# Fitting a minibinder to a tetratricopeptide repeat protein

A binding site that mixes greasy side chains with charged and polar ones poses a chemical problem: the binder must cover nonpolar surface without leaving polar groups stripped of water and short of partners. Here that site lies along the helices of a tetratricopeptide repeat family protein from Cyanophyceae.

Target sequence: MAGDSYQEGIAAVQAGDFPAAIQAFRRAVAEDPAHTEARYKLAWVLGMSGYLDPALAELEAVLAADPTHVAAHYNRGALLLQKAQLEAEVDGQLDLEVLRQAEAAFQTVMRLDPNDQRAYAFLTLVRRAIRNYQSPAQPSSRSDE

Starting minibinder: MSEELREIFLELYEENRDYIYELLGTDDPEEAAEYFADKEKEGEKLDDDLKVLYIIAEIASKGGSITEFFRDE

Folding the sequences together gives this model.
């Protein structure tokens, strides 16, 4: 009966039962709002399950408690990129503010862990996307006549 | 015209297609991603340019999905 909702969440992840993992990690966070690792796991499962805004909110809480949490900065950047991708499917337009937030997240990963190969690659890709957005005239114009 | 982030990533792959083919003998995204994954499993360090090619090949091979890159740790 000890408060081991966190361990239930871990077991549910290992069983591939993400709905149960979400419920267990939410209980762990409710029982101990300062449980940073439970919030991180909750954010991860929410993101894997497609709940991008709830995942971002949990990562923001993790980063408020631990601003040097490298994996949380990385996942925030990745979630922001996926959010920008999905919103562009609906709106037909990339959101520069979301792209700059993703850039800042990956820049922070590079400051905290300069050897992070995936963060470097994503930072490069985000900067390319921002540059394409900022083209002065016809940024996606075709070369044909 | 609207442009999706997925299309930007796929376009970046297309811009590097000749270089990928010269390097690997294939420009198929799934084969390129597998090549880089195998090299990483063997412990080979990829230089900065190859790291970028790796991730754009993986993204292209998955139709632009980023979800598989989330870290659980």
């Amino acid at each position: 009966m000890a408060g081991d909702s966190y361990q239930e969440g871990i077991a549910a992840v290992q069983a591939g039962d993400f709905p149960a993992a979400i419920q267990a990690f939410r209980r762990a966070v409710a029982e101990d709002p300062a449980h940073t690792e439970a919030r991180y796991k909750l954010a991860w499962v929410l993101g894997m399950s497609g709940y991008l805004d709830p995942a971002l909110a949990e990562l923001e809480a993790v980063l408020a408690a631990d601003p040097t949490h490298v994996a949380a900065h990385y996942n925030r950047g990745a979630l922001l990129l996926q959010k920008a991708q999905l919103e562009a499917e609906v709106d037909g337009q990339l959101d520069l503010e979301v792209l700059r937030q993703a850039e800042a997240a990956f820049q922070t990963v590079m400051r905290l862990d300069p050897n992070d190969q995936r963060a470097y690659a994503f930072l490069t890709l985000v900067r390319r996307a921002i540059r394409n957005y900022q083209s002065p005239a016809q940024p996606s114009s075709r070369s044909d006549e | 015209m609207s442009e999706e982030l997925r299309e930007i990533f796929l376009e970046l792959y297309e811009e590097n297609r000749d270089y990928i083919y010269e390097l690997l003998g294939t420009d198929d995204p799934e084969e390129a991603a597998e090549y880089f994954a195998d090299k990483e499993k063997e412990g080979e360090k990829l230089d900065d340019d190859l790291k970028v090619l790796y991730i754009i090949a993986e993204i292209a091979s998955k139709g632009g999905s980023i979800t598989e890159f989330f870290r659980d740790e």

All structures and binding changes described here are computational predictions, not experimental observations.

The 73-residue binder meets the target through its first helix, its third helix and a C-terminal loop, or tail. Each trial makes one or two swaps in the reference, the best design so far, which is initially the starting design.

## Trial 1: Glu58Ser/Phe70Glu

What happens when Glu58Ser removes a charge from helix 3 and Phe70Glu adds one to the tail?

Result: The variant ranks worse. In the reference, binder Glu58 forms a salt bridge with target Arg118, and binder Phe70 covers target Gly47, Met48, Ala78 and Leu79. The variant cannot be placed reliably, and losing either interaction could be responsible.

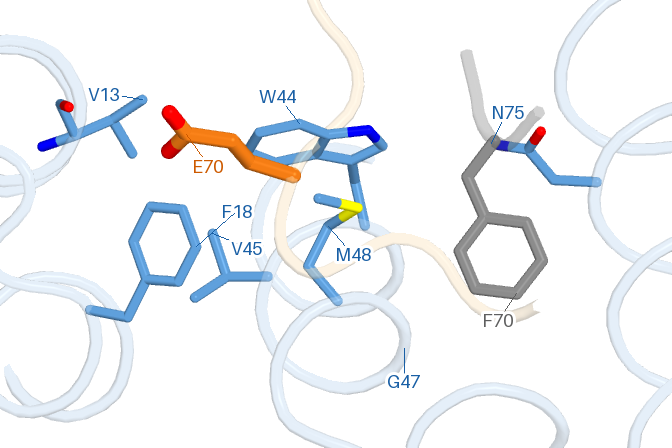
Phe70Glu, overlaid on the reference pose, with the old side chain gray, the new one orange and target residues, including Trp44, Gly47 and Met48, blue. Throughout, dashed lines are the polar contacts of just the one model drawn; some don't hold up in repeat predictions, and the text doesn't count them.

## Trial 2: Leu5Phe

How does Leu5Phe, a larger nonpolar side chain in helix 1, fare?

Result: It ranks about the same. Binder Phe5 keeps leucine's contacts with target Leu81, Gln85 and Leu94 and adds Ala84 and Leu99. Binder Ile55 and Ile56 lose target Leu125, however, which may offset the gain.

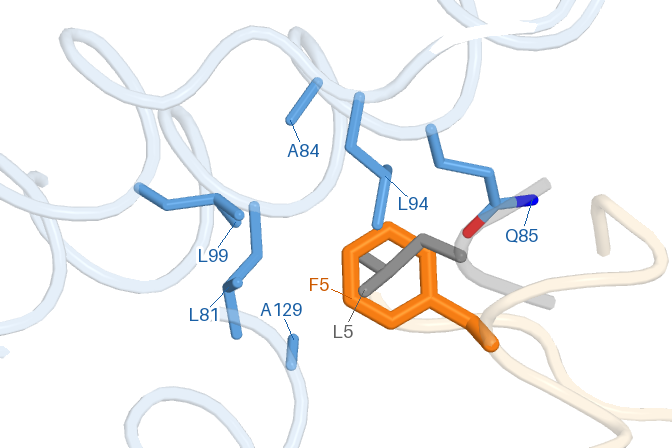
Leu5Phe among target Leu81, Ala84, Gln85, Leu94 and Leu99.

## Trial 3: Arg71Pro/Asp72Ala

What follows when Arg71Pro/Asp72Ala removes two charges from the tail?

Result: Predicted binding is essentially unchanged. Binder position 71 loses its salt bridge to target Asp116 and its backbone hydrogen bonds to Tyr40 and Asn75, keeping the one to Trp44. Binder Ala72 loses the backbone bond to target Lys41. The contacts do not explain why this is tolerated.

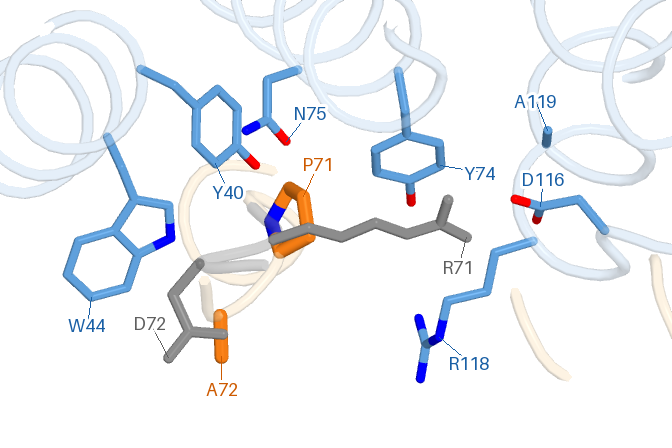
Arg71Pro/Asp72Ala near target Trp44, Tyr74, Asn75 and Asp116.

## Trial 4: Ile59Pro

What does Ile59Pro do in helix 3?

Result: The ranking holds steady. Binder Ile59 only grazes target Leu125, and proline makes no lasting contact. Although proline can distort a helix, and binder Ile55 and Ile56 slip off that leucine, position 59 appears peripheral.

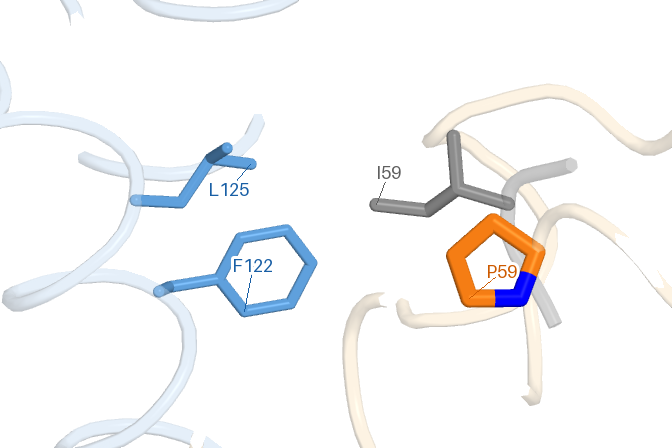
Ile59Pro with target Phe122 and Leu125.

## Trial 5: Glu15Gln/Asp72Lys

How does the binder respond when Glu15Gln/Asp72Lys makes it less negative?

Result: It ranks level with the reference. In helix 1, binder Gln15 gives up a salt bridge to target Arg128, suggesting that the pairing contributes little. Binder Lys72, like aspartate, rests against target Trp44 and bonds to target Lys41 through the backbone, which needs no particular side-chain charge.

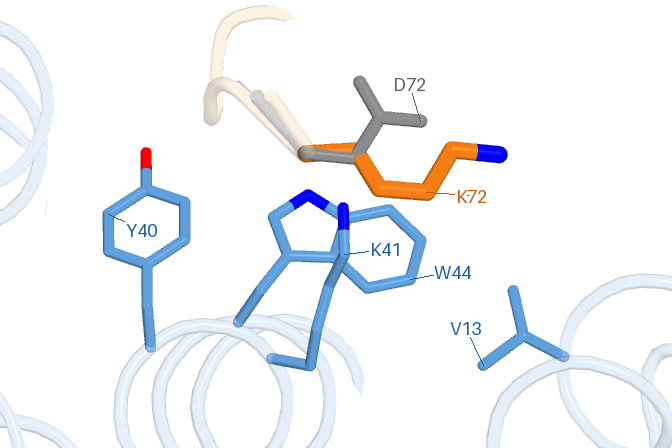
Asp72Lys beside target Lys41 and Trp44.

## Trial 6: Ile55Asp/Phe70Leu

Where does Ile55Asp/Phe70Leu, in helix 3 and the tail, leave the design?

Result: Its rank is about the same. Binder Asp55 trades packing against target Ala121, Phe122 and Leu125 for a salt bridge with Arg118, which may compensate. Binder Leu70 still covers target Gly47, Met48 and Leu79, so this patch seems to accept a nonpolar side chain without a ring.

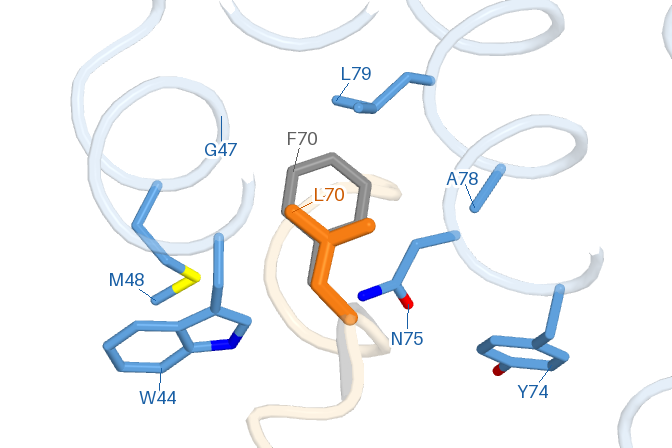
Phe70Leu with target Gly47, Met48, Asn75 and Leu79.

## Trial 7: Leu46Ile/Asp72Leu

What comes of the two loop swaps Leu46Ile/Asp72Leu?

Result: Predicted binding stays much as it was. Either residue at binder position 46 merely brushes target Gln117. Binder Leu72 retains the backbone bond to target Lys41 and the contact with Trp44, and adds packing against that lysine without evident benefit.

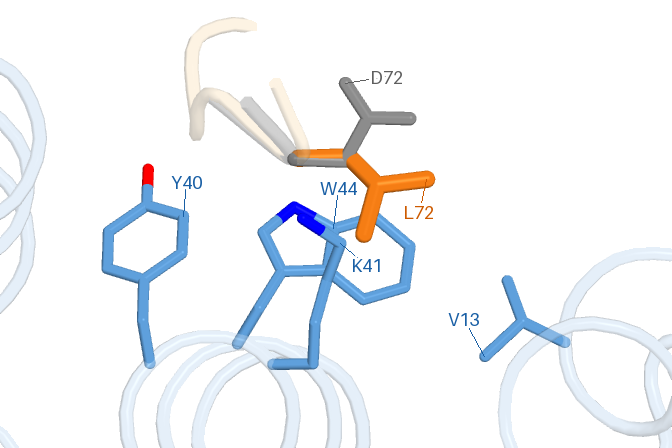
Asp72Leu near target Tyr40, Lys41 and Trp44.

## Trial 8: Asp48Thr

Does Asp48Thr, in helix 3, move the ranking?

Result: Not appreciably. Binder Asp48 leans on target Tyr120, whereas threonine only skims target Gln117. Either the lost contact matters little or new packing elsewhere makes up for it.

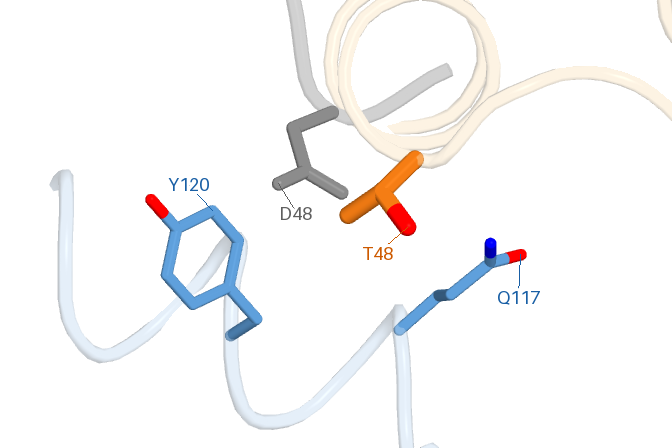
Asp48Thr with target Gln117 and Tyr120.

## Trial 9: Ser2Tyr/Asp48Val

What is the effect of adding nonpolar surface through Ser2Tyr/Asp48Val?

Result: The two designs rank alike. Near the binder's N-terminus, Ser2 has no stable partner, and Tyr2 scarcely reaches target Gln85 and Glu89. Binder Val48 preserves the contact with target Tyr120. Helix 1 gains packing while helix 3 loses some, perhaps an even exchange.

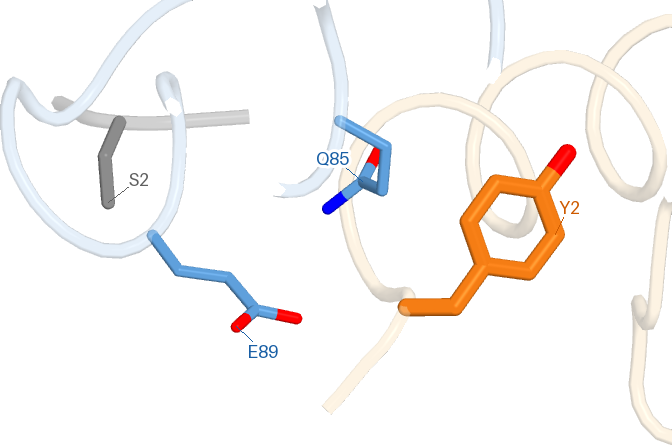
Ser2Tyr near target Gln85 and Glu89, with the old binder overlaid on the new pose.

## Trial 10: Glu3Leu/Tyr54Asp

How does Glu3Leu/Tyr54Asp, in the N-terminal loop and helix 3, compare?

Result: It ranks neither better nor worse. Binder Leu3 meets target Asn132 and Tyr133, where glutamate has no lasting contact. Binder Asp54 loses tyrosine's hydrogen bond and packing with target Arg118. The effects may cancel, or both may be small.

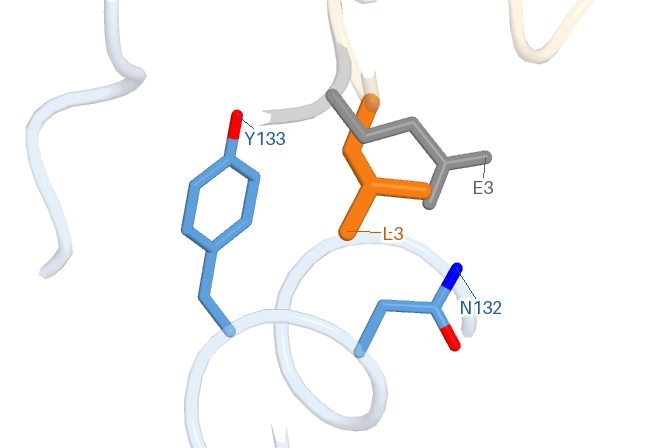
Glu3Leu beside target Asn132 and Tyr133, with the old binder overlaid on the new pose.

## Trial 11: Gly64Tyr/Arg71Trp

What happens when Gly64Tyr/Arg71Trp puts two aromatic side chains in the tail?

Result: The variant is predicted to bind more weakly. In the reference, binder Gly64 makes a backbone hydrogen bond to target Gln85, and binder Arg71 engages target Tyr40, Trp44, Tyr74, Asn75 and Asp116. No dependable pose emerges for the variant. Lost glycine flexibility or excess bulk is plausible, but neither swap can be singled out.

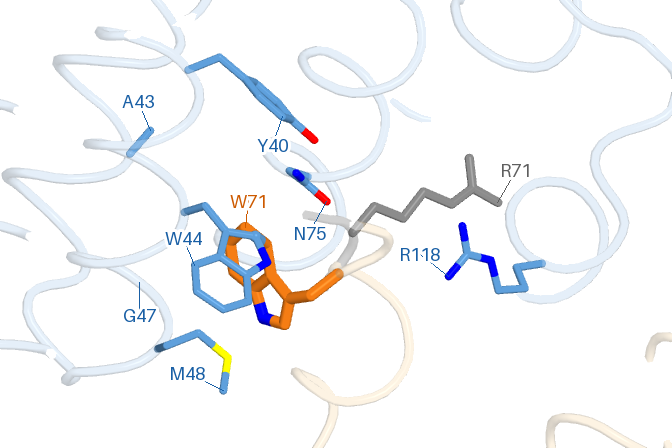
Arg71Trp with target Tyr40, Trp44, Met48 and Asn75.

## Trial 12: Phe70Glu

How does Phe70Glu fare alone?

Result: It ranks worse. The binder again lacks a trustworthy pose, probably because a carboxylate is costly to bury on the nonpolar patch around target Met48 and Leu79, where phenylalanine and leucine both fit. This swap could account for trial 1, leaving the effect of Glu58Ser unknown.

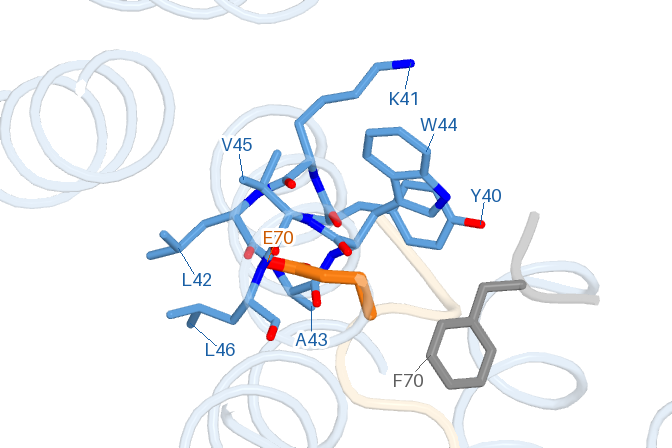
Phe70Glu, overlaid on the reference pose, with target Tyr40, Lys41 and Trp44.

## Trial 13: Val52Ala/Phe69Pro

What follows when Val52Ala/Phe69Pro shrinks side chains in helix 3 and the tail?

Result: The ranking hardly moves. Binder Ala52 still touches target Thr124. Binder Pro69 loses the backbone bond to target Tyr74 and packing against Arg118 and Phe122. A new backbone bond from binder Ile66 to target Gln85 may partly compensate.

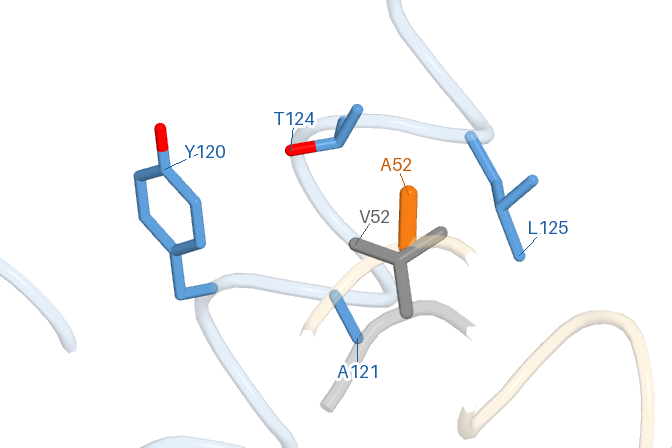
Val52Ala near target Tyr120, Ala121, Thr124 and Leu125.

## Trial 14: Glu3Arg/Arg71Phe

What does Glu3Arg/Arg71Phe, a swap near each end of the binder, do?

Result: The variant ranks far better and becomes the reference. Binder Arg3 hydrogen-bonds to and lies against target Asn132, engaging a previously idle position. The pose shifts, and binder Phe71 exchanges arginine's polar bonds for packing against target Trp44, Gly47, Met48, Asn75, Leu79 and Gln82.

Burying a ring on this largely nonpolar surface plausibly helps, as may the new contact at the other end. Neither swap is tested alone, so the credit belongs to the pair.

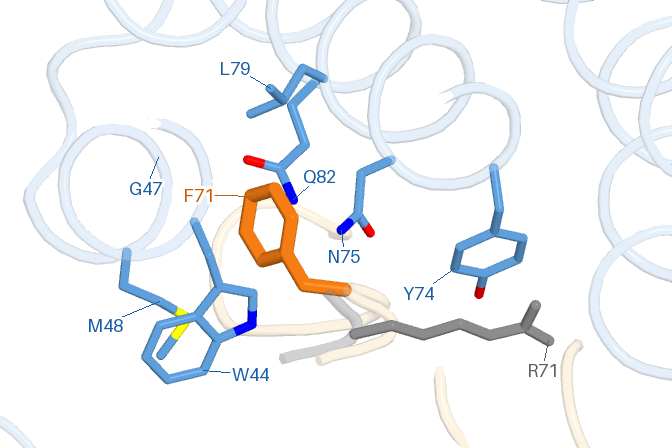
Arg71Phe among target Trp44, Gly47, Met48, Leu79 and Gln82.

## Trial 15: Asp72Glu

With Arg3 and Phe71 carried forward, how does Asp72Glu fare?

Result: It is predicted to bind more tightly and is kept. In the shifted pose, binder Asp72 rests on target Tyr74 and makes backbone bonds to Tyr40 and Asn75. Glutamate keeps these and adds one to target Trp44, while binder Ile56 regains target Leu125. The charge is unchanged, so the extra length may let the backbone settle better. The earlier swaps here, which leave the ranking level, start from a different pose.

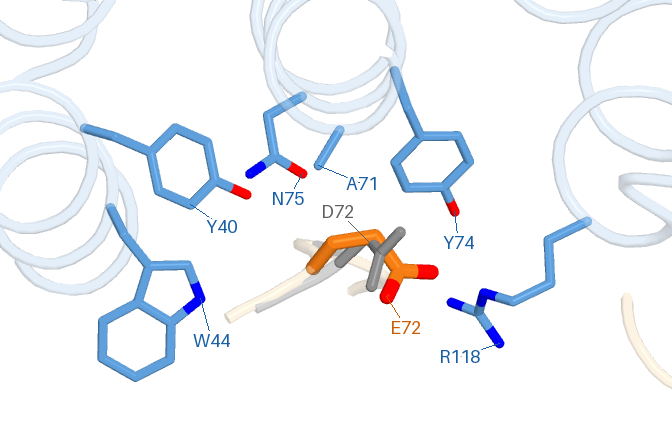
Asp72Glu with target Tyr40, Trp44, Tyr74 and Asn75.

## Trial 16: Leu12Ile/Ser65Asn

What comes of Leu12Ile in helix 1 together with Ser65Asn in the tail?

Result: Predicted binding is far tighter, and both swaps are kept. Binder Ile12 contacts target Arg128 and Ala129, where leucine contacts Leu125 and Arg128. Binder Asn65 settles against target Gln85, which serine only grazes. Binder Phe9 also gains target Ala129, and binder Arg3 reaches target Pro136 and the backbone of Asn132. A closer fit at several points may explain the gain, though the two swaps cannot be separated.

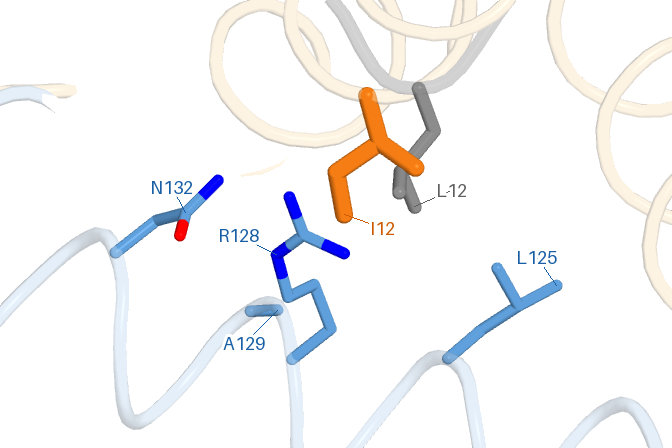
Leu12Ile near target Leu125, Arg128, Ala129 and Asn132.

## What this target wants from a binder

The best design overall carries Glu3Arg/Leu12Ile/Ser65Asn/Arg71Phe/Asp72Glu. It ranks far better than the start, and its interface is predicted with confidence.

Final sequence: MSRELREIFLEIYEENRDYIYELLGTDDPEEAAEYFADKEKEGEKLDDDLKVLYIIAEIASKGGNITEFFFEE

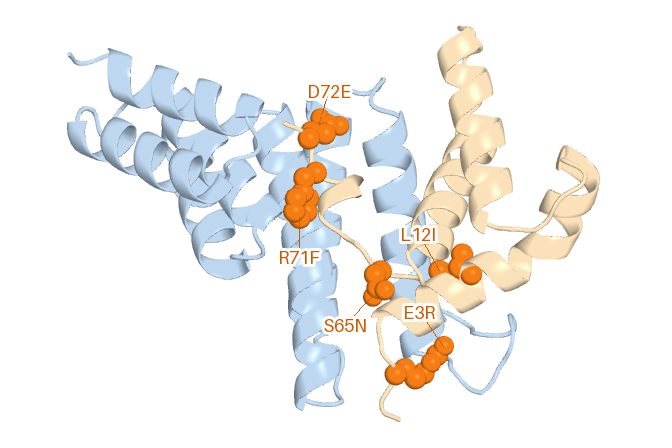
The whole final complex, with the target pale blue, the binder pale orange and side chains that differ from the start as orange spheres.

The predictions favor a nonpolar side chain over target Gly47, Met48, Ala78 and Leu79. Binder Phe71 fills that role in the final design, while binder Phe70 now lies against target Phe122. They also favor glutamate at binder position 72, with its backbone bonded to target Tyr40, Trp44 and Asn75.

Along the helices, the favored design uses nonpolar binder residues: Leu5 against target Leu81, Leu94 and Leu99; Ile8, Phe9 and Ile12 around target Ala129; and Val52, Ile55 and Ile56 around target Leu125. Polar side chains meet polar ones, with binder Arg3 by target Asn132 and binder Asn65 by target Gln85, although these two, like Ile12 and Phe71, are supported only as members of paired swaps.

The predictions argue against placing a carboxylate on the target's Met48 patch and against combining Tyr64 with Trp71 in the binder. Binder positions 2, 15, 46, 48 and 59 tolerate the swaps tried, and extra contacts at a single position do not by themselves promise tighter predicted binding.